Interviewer: Which surface does this nanobody cover on its target, an Lrp/AsnC family transcriptional regulator from a Candidatus Bathyarchaeota archaeon? Here are both chains, each numbered sequentially.

Target: MVHAFILVKSAPGKDKAVEGEVSKVKGVKETHPVTGPYDLVAIVEVSELKEIGNLVREKIRVIDGVIETLTLICVSC

Starting nanobody: QVQLQESGGGLVQAGGSLRLSCAASRSDITTYKVNWYRQPPGMQRELVATIFKSGSTYYADSVKGRFTISRDRARNTVYLQMNSLKPEDTGVYYCNALIGDLLTDPVGDYWGQGTQVTVSS

Modelled complex:
């Protein structure tokens, strides 16, 4: 299994809507609002590394209100 | 294959205006989420504006009230209208879009080659 943390930055006023939509994405196990330059951390688990890139582009970045993402691949999970 | 092309860059005096255009080969770019980024000299690329698939928009604080992102379905083009330009707005401007048919083609993350904007004082 491949584990990743997807940091998500939302447009102003969109934090709750974005969290709701991200939490529904297949492969997203948890979502947590966070402080700092990003608004949300999504904890993701998939079978193959390339599935992370596809999930981010096809399921997360397309969400209305998502303005940036940062993918952190867990190297020792 | 899809290619993005920016146009409309150039040299302009501070306080002036420019309109950047972004079009895609073989696709209607107005149906996708489109971003404008810029890269100031010697700095990293930064997000400037977004138009979402829904038509809602986002702007970086440094450009709010001066820049407007829009789309024209008749011309299959996304625009960045840049008013009240400042020397700090100088940089290479890139359009970026997520384009693809999830059923037949993978979603691709596409970038144009960039267009230079230079604002003189």
């Amino acid at each position: 299994m491949v584990h990743a943390f997807i940091l998500v930055k939302s447009a102003p006023g969109k934090d709750k809507a974005v969290e709701g939509e991200v939490s529904k994405v297949k492969g997203v196990k948890e979502t947590h609002p966070v402080t700092g330059p990003y608004d949300l951390v999504a904890i993701v688990e998939v079978s193959e590394l390339k599935e992370i890139g596809n999930l981010v582009r096809e399921k997360i970045r397309v969400i209305d209100g998502v303005i940036e993402t940062l993918t952190l691949i867990c190297v020792s999970c | 294959q899809v290619q993005l092309q920016e146009s409309g860059g150039g040299l302009v005096q501070a306080g002036g205006s420019l309109r950047l255009s972004c079009a895609a080969s073989r696709s209607d770019i107005t149906t996708y989420k489109v971003n404008w980024y810029r890269q100031p000299p010697g700095m990293q690329r930064e997000l400037v504006a977004t138009i979402f698939k829904s038509g809602s928009t986002y702007y970086a604080d440094s450009v709010k009230g001066r820049f407007t992102i829009s789309r024209d379905r008749a011309r299959n083009t996304v625009y960045l209208q840049m008013n009240s330009l400042k020397p700090e707005d100088t940089g290479v401007y890139y359009c970026n879009a997520l384009i693809g048919d999830l059923l037949t083609d993978p979603v691709g993350d596409y970038w144009g080659q960039g267009t230079q904007v230079t604002v003189s004082s």

Designer: The site runs from the target's helical Arg57 and Glu58, through the loop from Arg61 to Val66, to Ile67 in a strand, with Ala11, Pro12 and Lys14 alongside. All structures and outcomes here are computed, with no experiment behind them. The starting nanobody has no reliable pose, and each round is compared with the parent, the best design so far.

Interviewer: What would you expect from L98Y+L102S+P106K, in CDR3?

Designer: Stronger binding, probably, and this becomes the parent. A pose emerges in which the binder's Tyr98 lies against the target's Arg61 and hydrogen-bonds to it. Ser102 and Lys106 make no lasting contact. Tyrosine suits arginine's flat charged group, but the three changes share the credit.

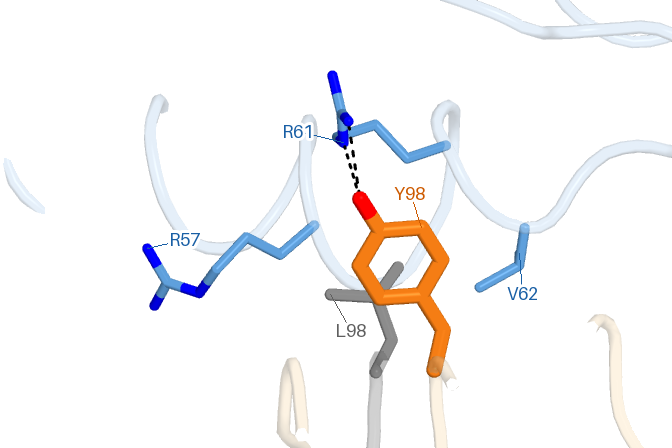
L98Y near the target's Arg57, Arg61 and Val62, with the old side chain gray, the new one orange and target residues blue. The close-ups each come from a single predicted structure, whose polar contacts are dashed; some don't hold up in repeat predictions, and the text doesn't count them.

Interviewer: How would binding shift with F52R+V107I?

Designer: It would likely weaken sharply, with no dependable pose left. In the parent, CDR2's Phe52 rests on the target's Asp64 and Gly65, and CDR3's Val107 on its Glu58. A flexible arginine may cover that loop less well than a ring, though the larger isoleucine could also interfere.

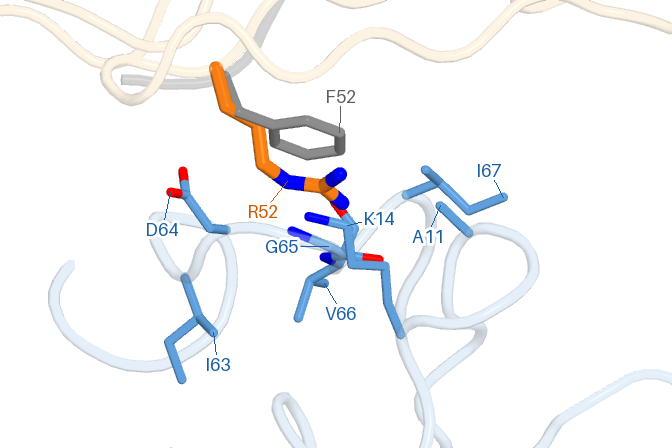
F52R laid onto the parent's pose, by the target's Ile63 through Ile67.

Interviewer: Does S54L gain or lose affinity?

Designer: It loses a great deal in the prediction. The binder's Ser54, in CDR2, hydrogen-bonds to the target's Asp64 through both side chain and backbone. Leucine removes the hydroxyl and puts greasy bulk beside a charge, which plausibly explains why the pose dissolves.

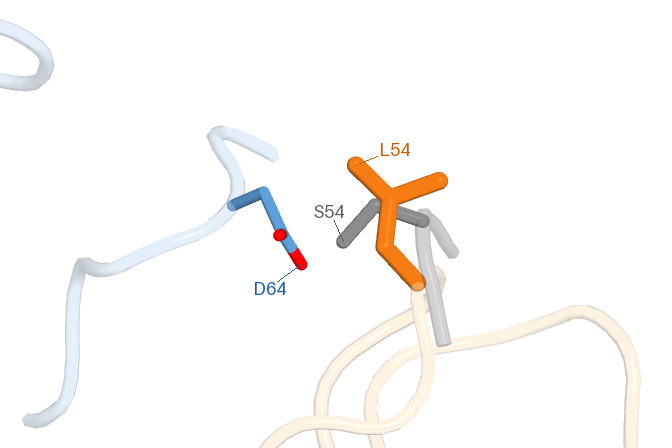
S54L beside the target's Asp64.

Interviewer: Would S54L+V107P bind better or worse?

Designer: Far worse, by prediction, again without a settled pose. Proline replaces the valine touching the target's Glu58 and restricts the CDR3 backbone. Since S54L alone already loses the pose, we learn only that proline does not rescue it.

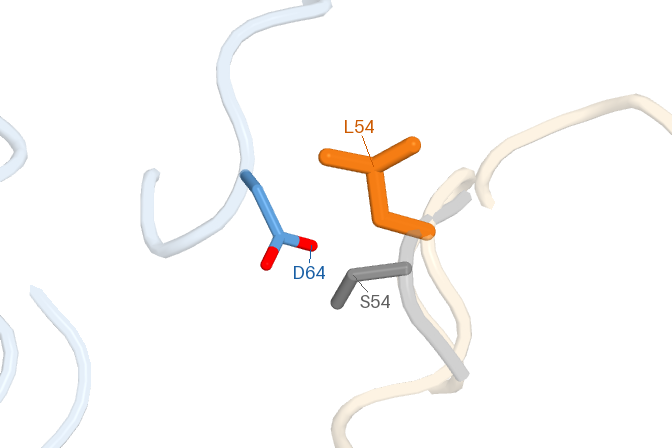
S54L, from the double variant, next to the target's Asp64.

Interviewer: What do you expect from Y98F?

Designer: Probably stronger binding, so it is carried forward. The ring gives up its hydrogen bond to the target's Arg61 but still packs there, and now reaches Val62. Elsewhere, the binder's Leu47 meets Ile67, its Val107 meets Val62, and its Asp109 forms a salt bridge with Arg61. Those gains seem to outweigh the lost bond.

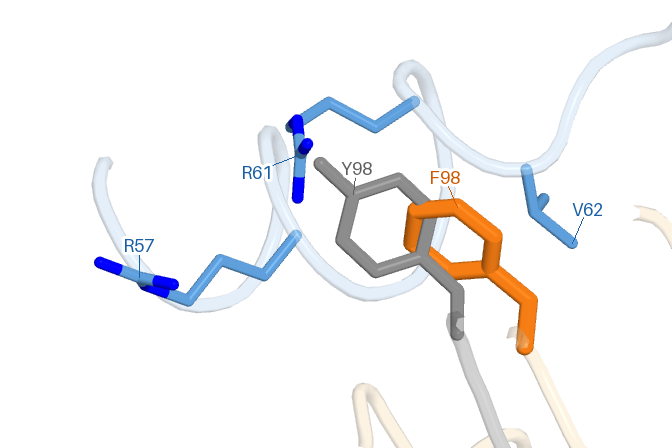
Y98F among the target's Arg57, Arg61 and Val62.

Interviewer: How would K33P+S54E shift binding?

Designer: It would likely become much weaker, and the model cannot place the binder reliably. Lys33, in CDR1, donates hydrogen bonds to the backbone of the target's Arg61 and Val66 and packs on Val62. Proline cannot make those bonds, while Glu54 would bring a negative charge to the target's Asp64. Either could be enough.

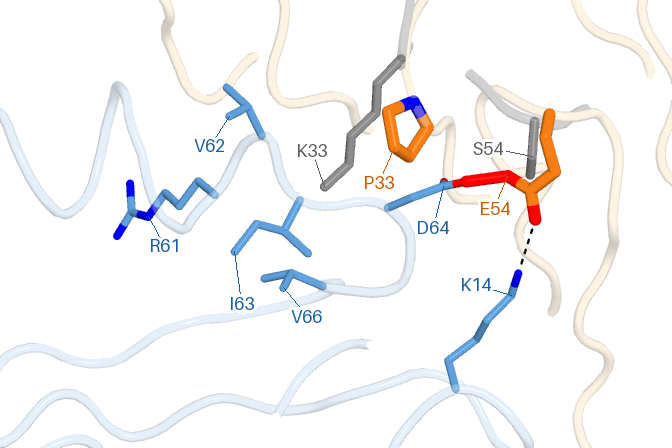
K33P and S54E, with target residues including Arg61, Val62, Asp64 and Val66.

Interviewer: Does S56G+F98I gain or lose affinity?

Designer: Neither; predicted affinity is about the same, and the parent stays. Glycine drops the hydrogen bond from CDR2's Ser56 to the target's Lys14. Ile98 still covers Arg61 and Val62, and the binder's Val107 regains Glu58. Here, a nonpolar side chain at 98 apparently serves without being aromatic.

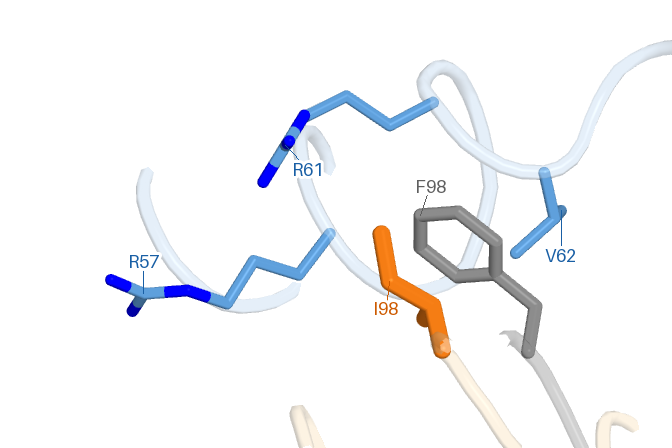
F98I by the target's Arg57, Arg61 and Val62.

Interviewer: Would K33Y+D109W bind better or worse?

Designer: Much worse in the model, with no convincing pose. The lysine that bonds to the target's backbone and the aspartate that pairs with its Arg61 both become bulky rings. Lost polar contacts or crowding could be responsible, at either position.

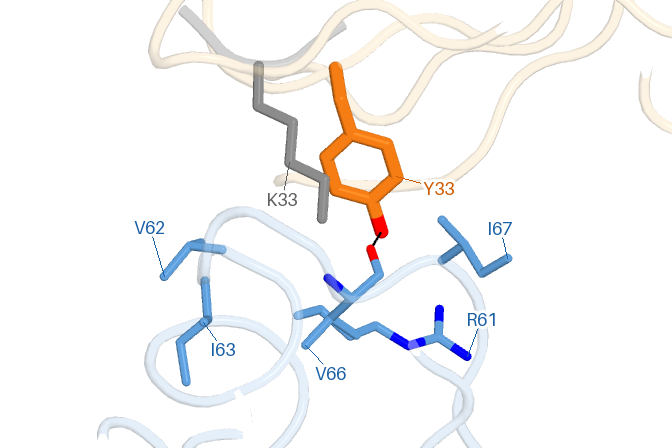
K33Y near the target's Arg61, Val62, Ile63, Val66 and Ile67.

Interviewer: What would you expect with K53H+V107N?

Designer: Far weaker binding, likely, as the pose becomes uncertain. CDR2's Lys53 bonds to the target's Asp64 through its backbone, which histidine could also do, so the contacts do not explain that part. Asparagine at 107 may be too polar to replace valine against the target's Val62.

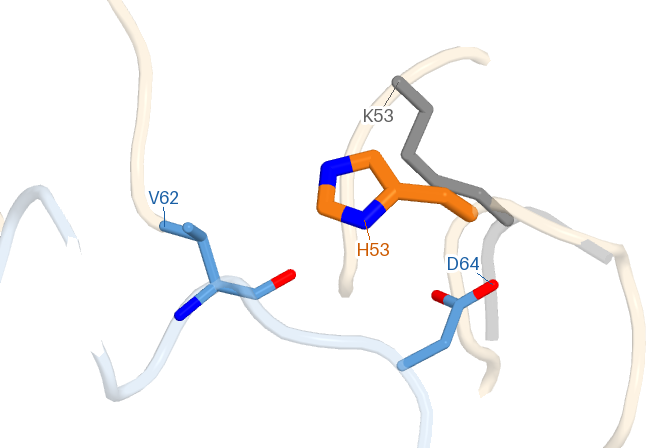
K53H near the target's Val62 and Asp64.

Interviewer: How would binding respond to T31I+G108E?

Designer: It would probably strengthen, and this is the new parent. CDR1's residue 31 has no stable contact before or after, and CDR3's Glu108 only grazes the target's Arg57, though their charges are complementary. Meanwhile the binder's Tyr32 gains Val62, its Phe52 gains Val66, and its Ser56 bonds to Asp64, while its Asp109 loses the salt bridge to Arg61. The benefit may be indirect.

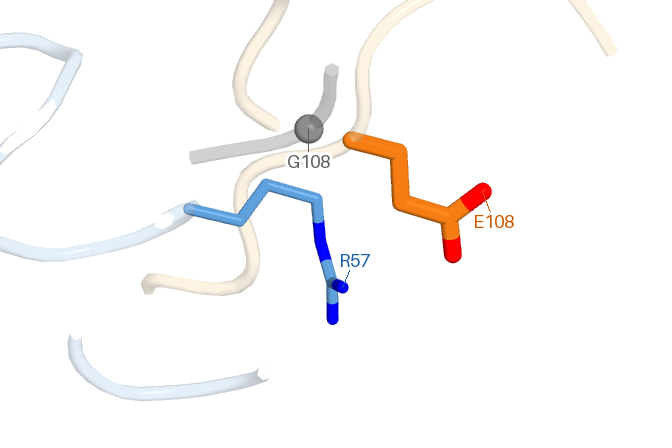
G108E beside the target's Arg57.

Interviewer: Does F98E+E108Q gain or lose affinity?

Designer: It loses predicted affinity. Glu98 touches the target's Arg61 and forms a salt bridge with it, but gives up the phenylalanine's packing on Arg57 and Val62. Gln108 loses the light touch on Arg57. A charge pair apparently does not repay the lost coverage.

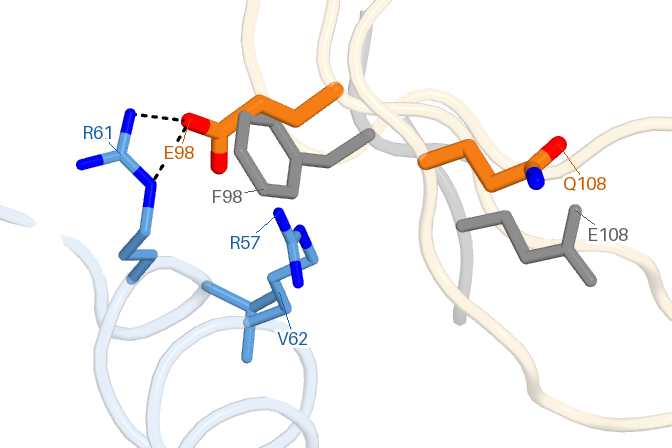
F98E and E108Q by the target's Arg57, Arg61 and Val62.

Interviewer: Would F52Q+S54R+K106R do better or worse?

Designer: Far worse, as computed, leaving no trustworthy pose. The binder loses its ring over the target's Asp64, Gly65 and Val66, along with the serine bonded to Asp64. Arginine at 54 has the complementary charge but may be too long. Lys106 only brushes the target's Glu58, so I suspect the CDR2 changes more.

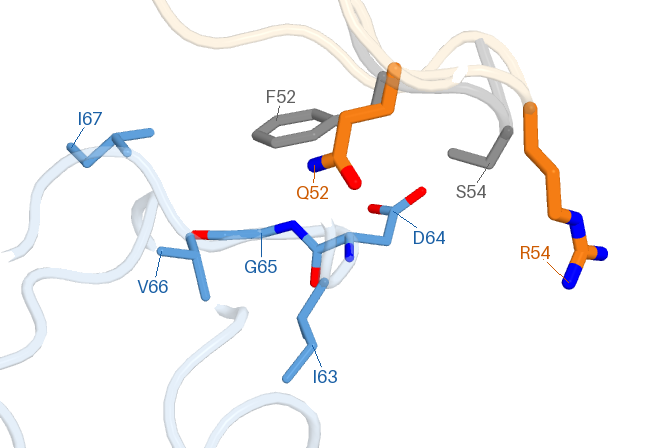
F52Q and S54R laid onto the parent's pose, along the target's Ile63 through Ile67.

Interviewer: What should we expect from S56D+Y58H+D109Y?

Designer: Much weaker binding, likely, although a pose survives. Ser56 bonds to both Lys14 and Asp64 on the target; aspartate pairs with the first but puts like charge near the second. The binder's Tyr58, in CDR2, covers Ala11, Pro12 and Ile67, whereas histidine keeps only Ile67. Tyr109 packs more fully on the target's Arg57, apparently without making up the difference.

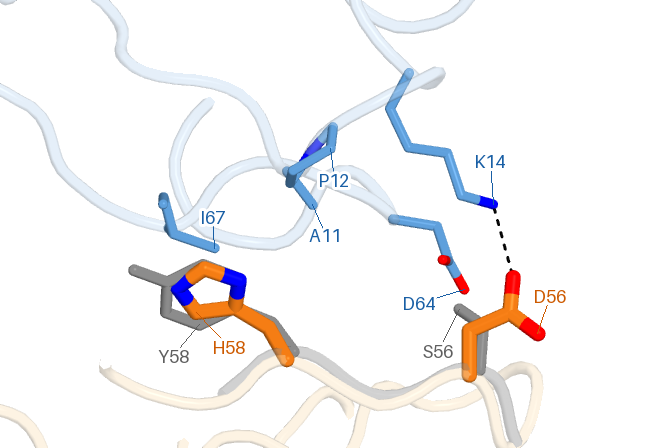
Y58H and S56D with the target's Ala11, Pro12, Lys14, Asp64 and Ile67.

Interviewer: How would F52Y+F98Y shift things?

Designer: Binding would probably strengthen, and both changes are kept. Tyr52 retains the phenylalanine's contacts, adds the target's Ile63, and hydrogen-bonds to the backbone of Val66. Tyr98 covers Arg57, Arg61 and Val62 just as phenylalanine does. That points toward position 52, although neither change is tried alone on this parent.

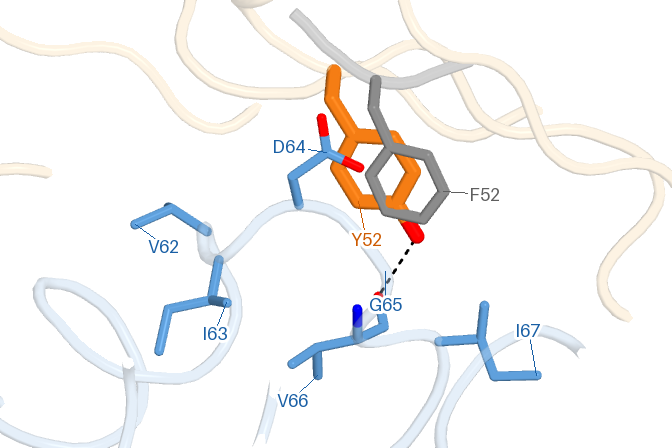
F52Y along the target's Val62 through Ile67.

Interviewer: Does K33R+Y58T+Y98L gain or lose affinity?

Designer: The predicted loss is large, and no clear pose remains. Arginine keeps the charge at 33, but its broad tip may not fit the target's backbone at Arg61 and Val66. Threonine is probably too short to span Ala11, Pro12 and Ile67. Leucine removes the ring at 98, though the earlier tolerance of isoleucine makes me cautious about blaming it.

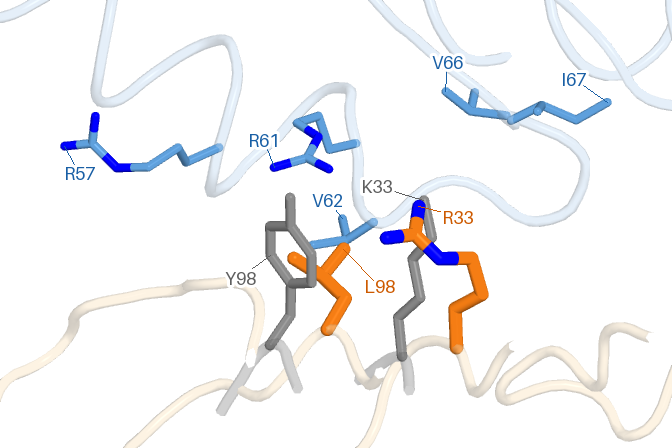
Y98L and K33R near the target's Arg57, Arg61, Val62, Val66 and Ile67.

Interviewer: Would Y98R+D109K bind better or worse?

Designer: Far worse in the prediction, with the binder no longer firmly placed. Tyr98 lies on the target's Arg57, Arg61 and Val62, and Asp109 just reaches Arg57. Both changes bring positive charge toward those arginines, so repulsion is a reasonable inference.

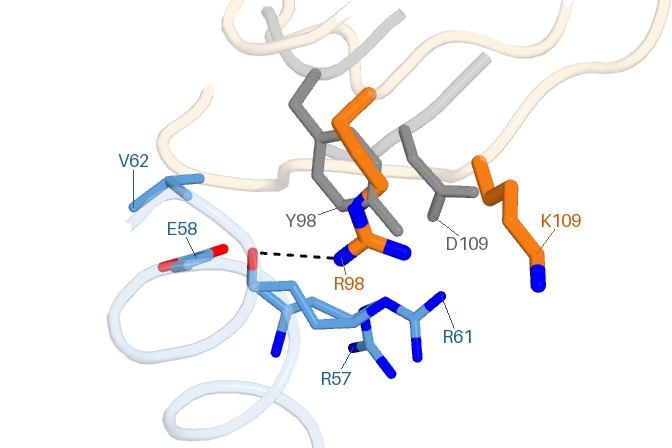
Y98R and D109K by the target's Arg57, Glu58, Arg61 and Val62.

Interviewer: What would you expect of Y52L+Y58W?

Designer: Likely much weaker binding. Leu52 touches only the target's Gly65 and Ile67, without the bond to Val66. Trp58, despite its size, keeps Ile67 and loses Ala11 and Pro12. The binder's Lys33 and Tyr98 gain hydrogen bonds, but its Ser56 and Val107 lose theirs to Asp64 and Arg57. Shape seems to matter more than greasiness.

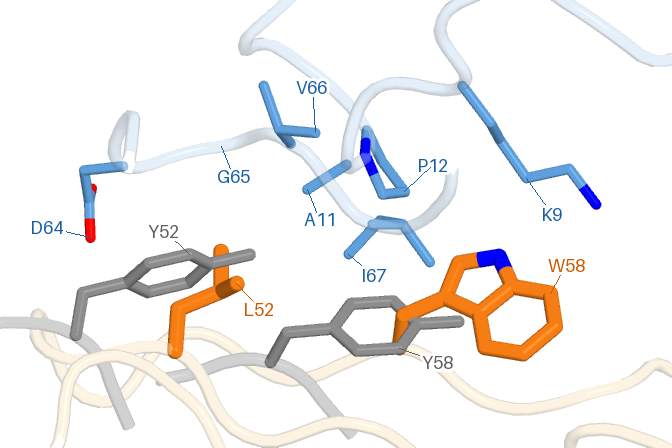
Y52L and Y58W with target residues including Ala11, Pro12, Gly65, Val66 and Ile67.

Interviewer: How would binding shift with Y58F+V107N?

Designer: It would likely weaken greatly. Phe58 keeps the target's Ala11 and Pro12 but loses Ile67. Asn107 bonds to the backbone of Arg57, giving up valine's own backbone bond to that residue and its packing on Glu58. The binder's Tyr98 and Asp109 gain polar contacts, but its Lys33 loses Arg61, Tyr52 loses Ile63, and Glu108 loses a salt bridge with Arg57. Either change could cause this rearrangement.

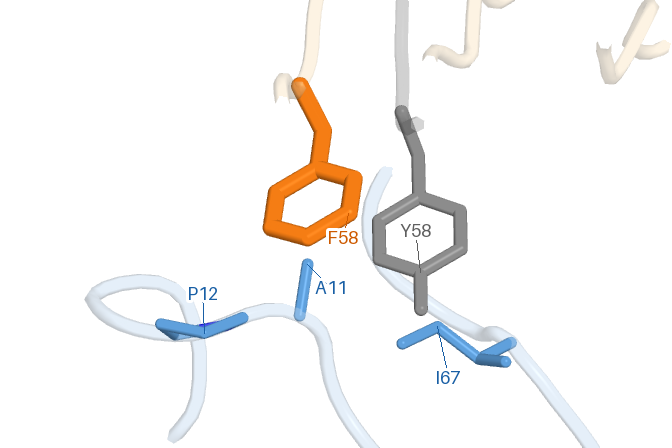
Y58F by the target's Ala11, Pro12 and Ile67.

Interviewer: Which design comes out best overall?

Designer: The one carrying T31I+F52Y+L98Y+L102S+P106K+G108E. It is predicted to bind far better than the start, with a confidently modelled interface.

Final nanobody: QVQLQESGGGLVQAGGSLRLSCAASRSDITIYKVNWYRQPPGMQRELVATIYKSGSTYYADSVKGRFTISRDRARNTVYLQMNSLKPEDTGVYYCNAYIGDSLTDKVEDYWGQGTQVTVSS

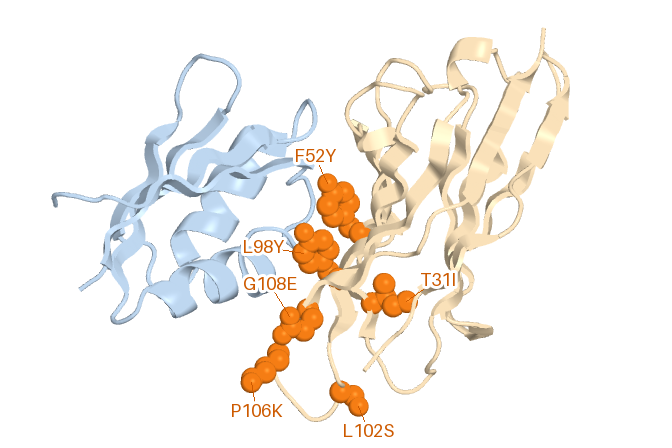
The final complex, with the target pale blue, the binder pale orange and side chains that differ from the start as orange spheres.

Interviewer: So what does this target want from a binder?

Designer: The predictions favor close coverage of its Arg61 to Ile67 stretch. The binder's Lys33 bonds to the exposed backbone, Tyr32 packs on Val62, and a ring at 52, preferably tyrosine, lies along the loop. Small hydroxyl side chains at 54 and 56 suit the target's Asp64, and the binder's Tyr58 spans Ala11, Pro12 and Ile67.

In CDR3, they favor an uncharged packing residue at 98, such as tyrosine or phenylalanine, with Val107 against the target's helix and Glu108 paired with its Arg57. They disfavor bulk at 54, negative charge beside the target's Asp64, positive charge facing its arginines, and replacing the binder's Lys33, Tyr58 or Val107. Of those warnings, only the one against leucine at 54 rests on a change tried alone.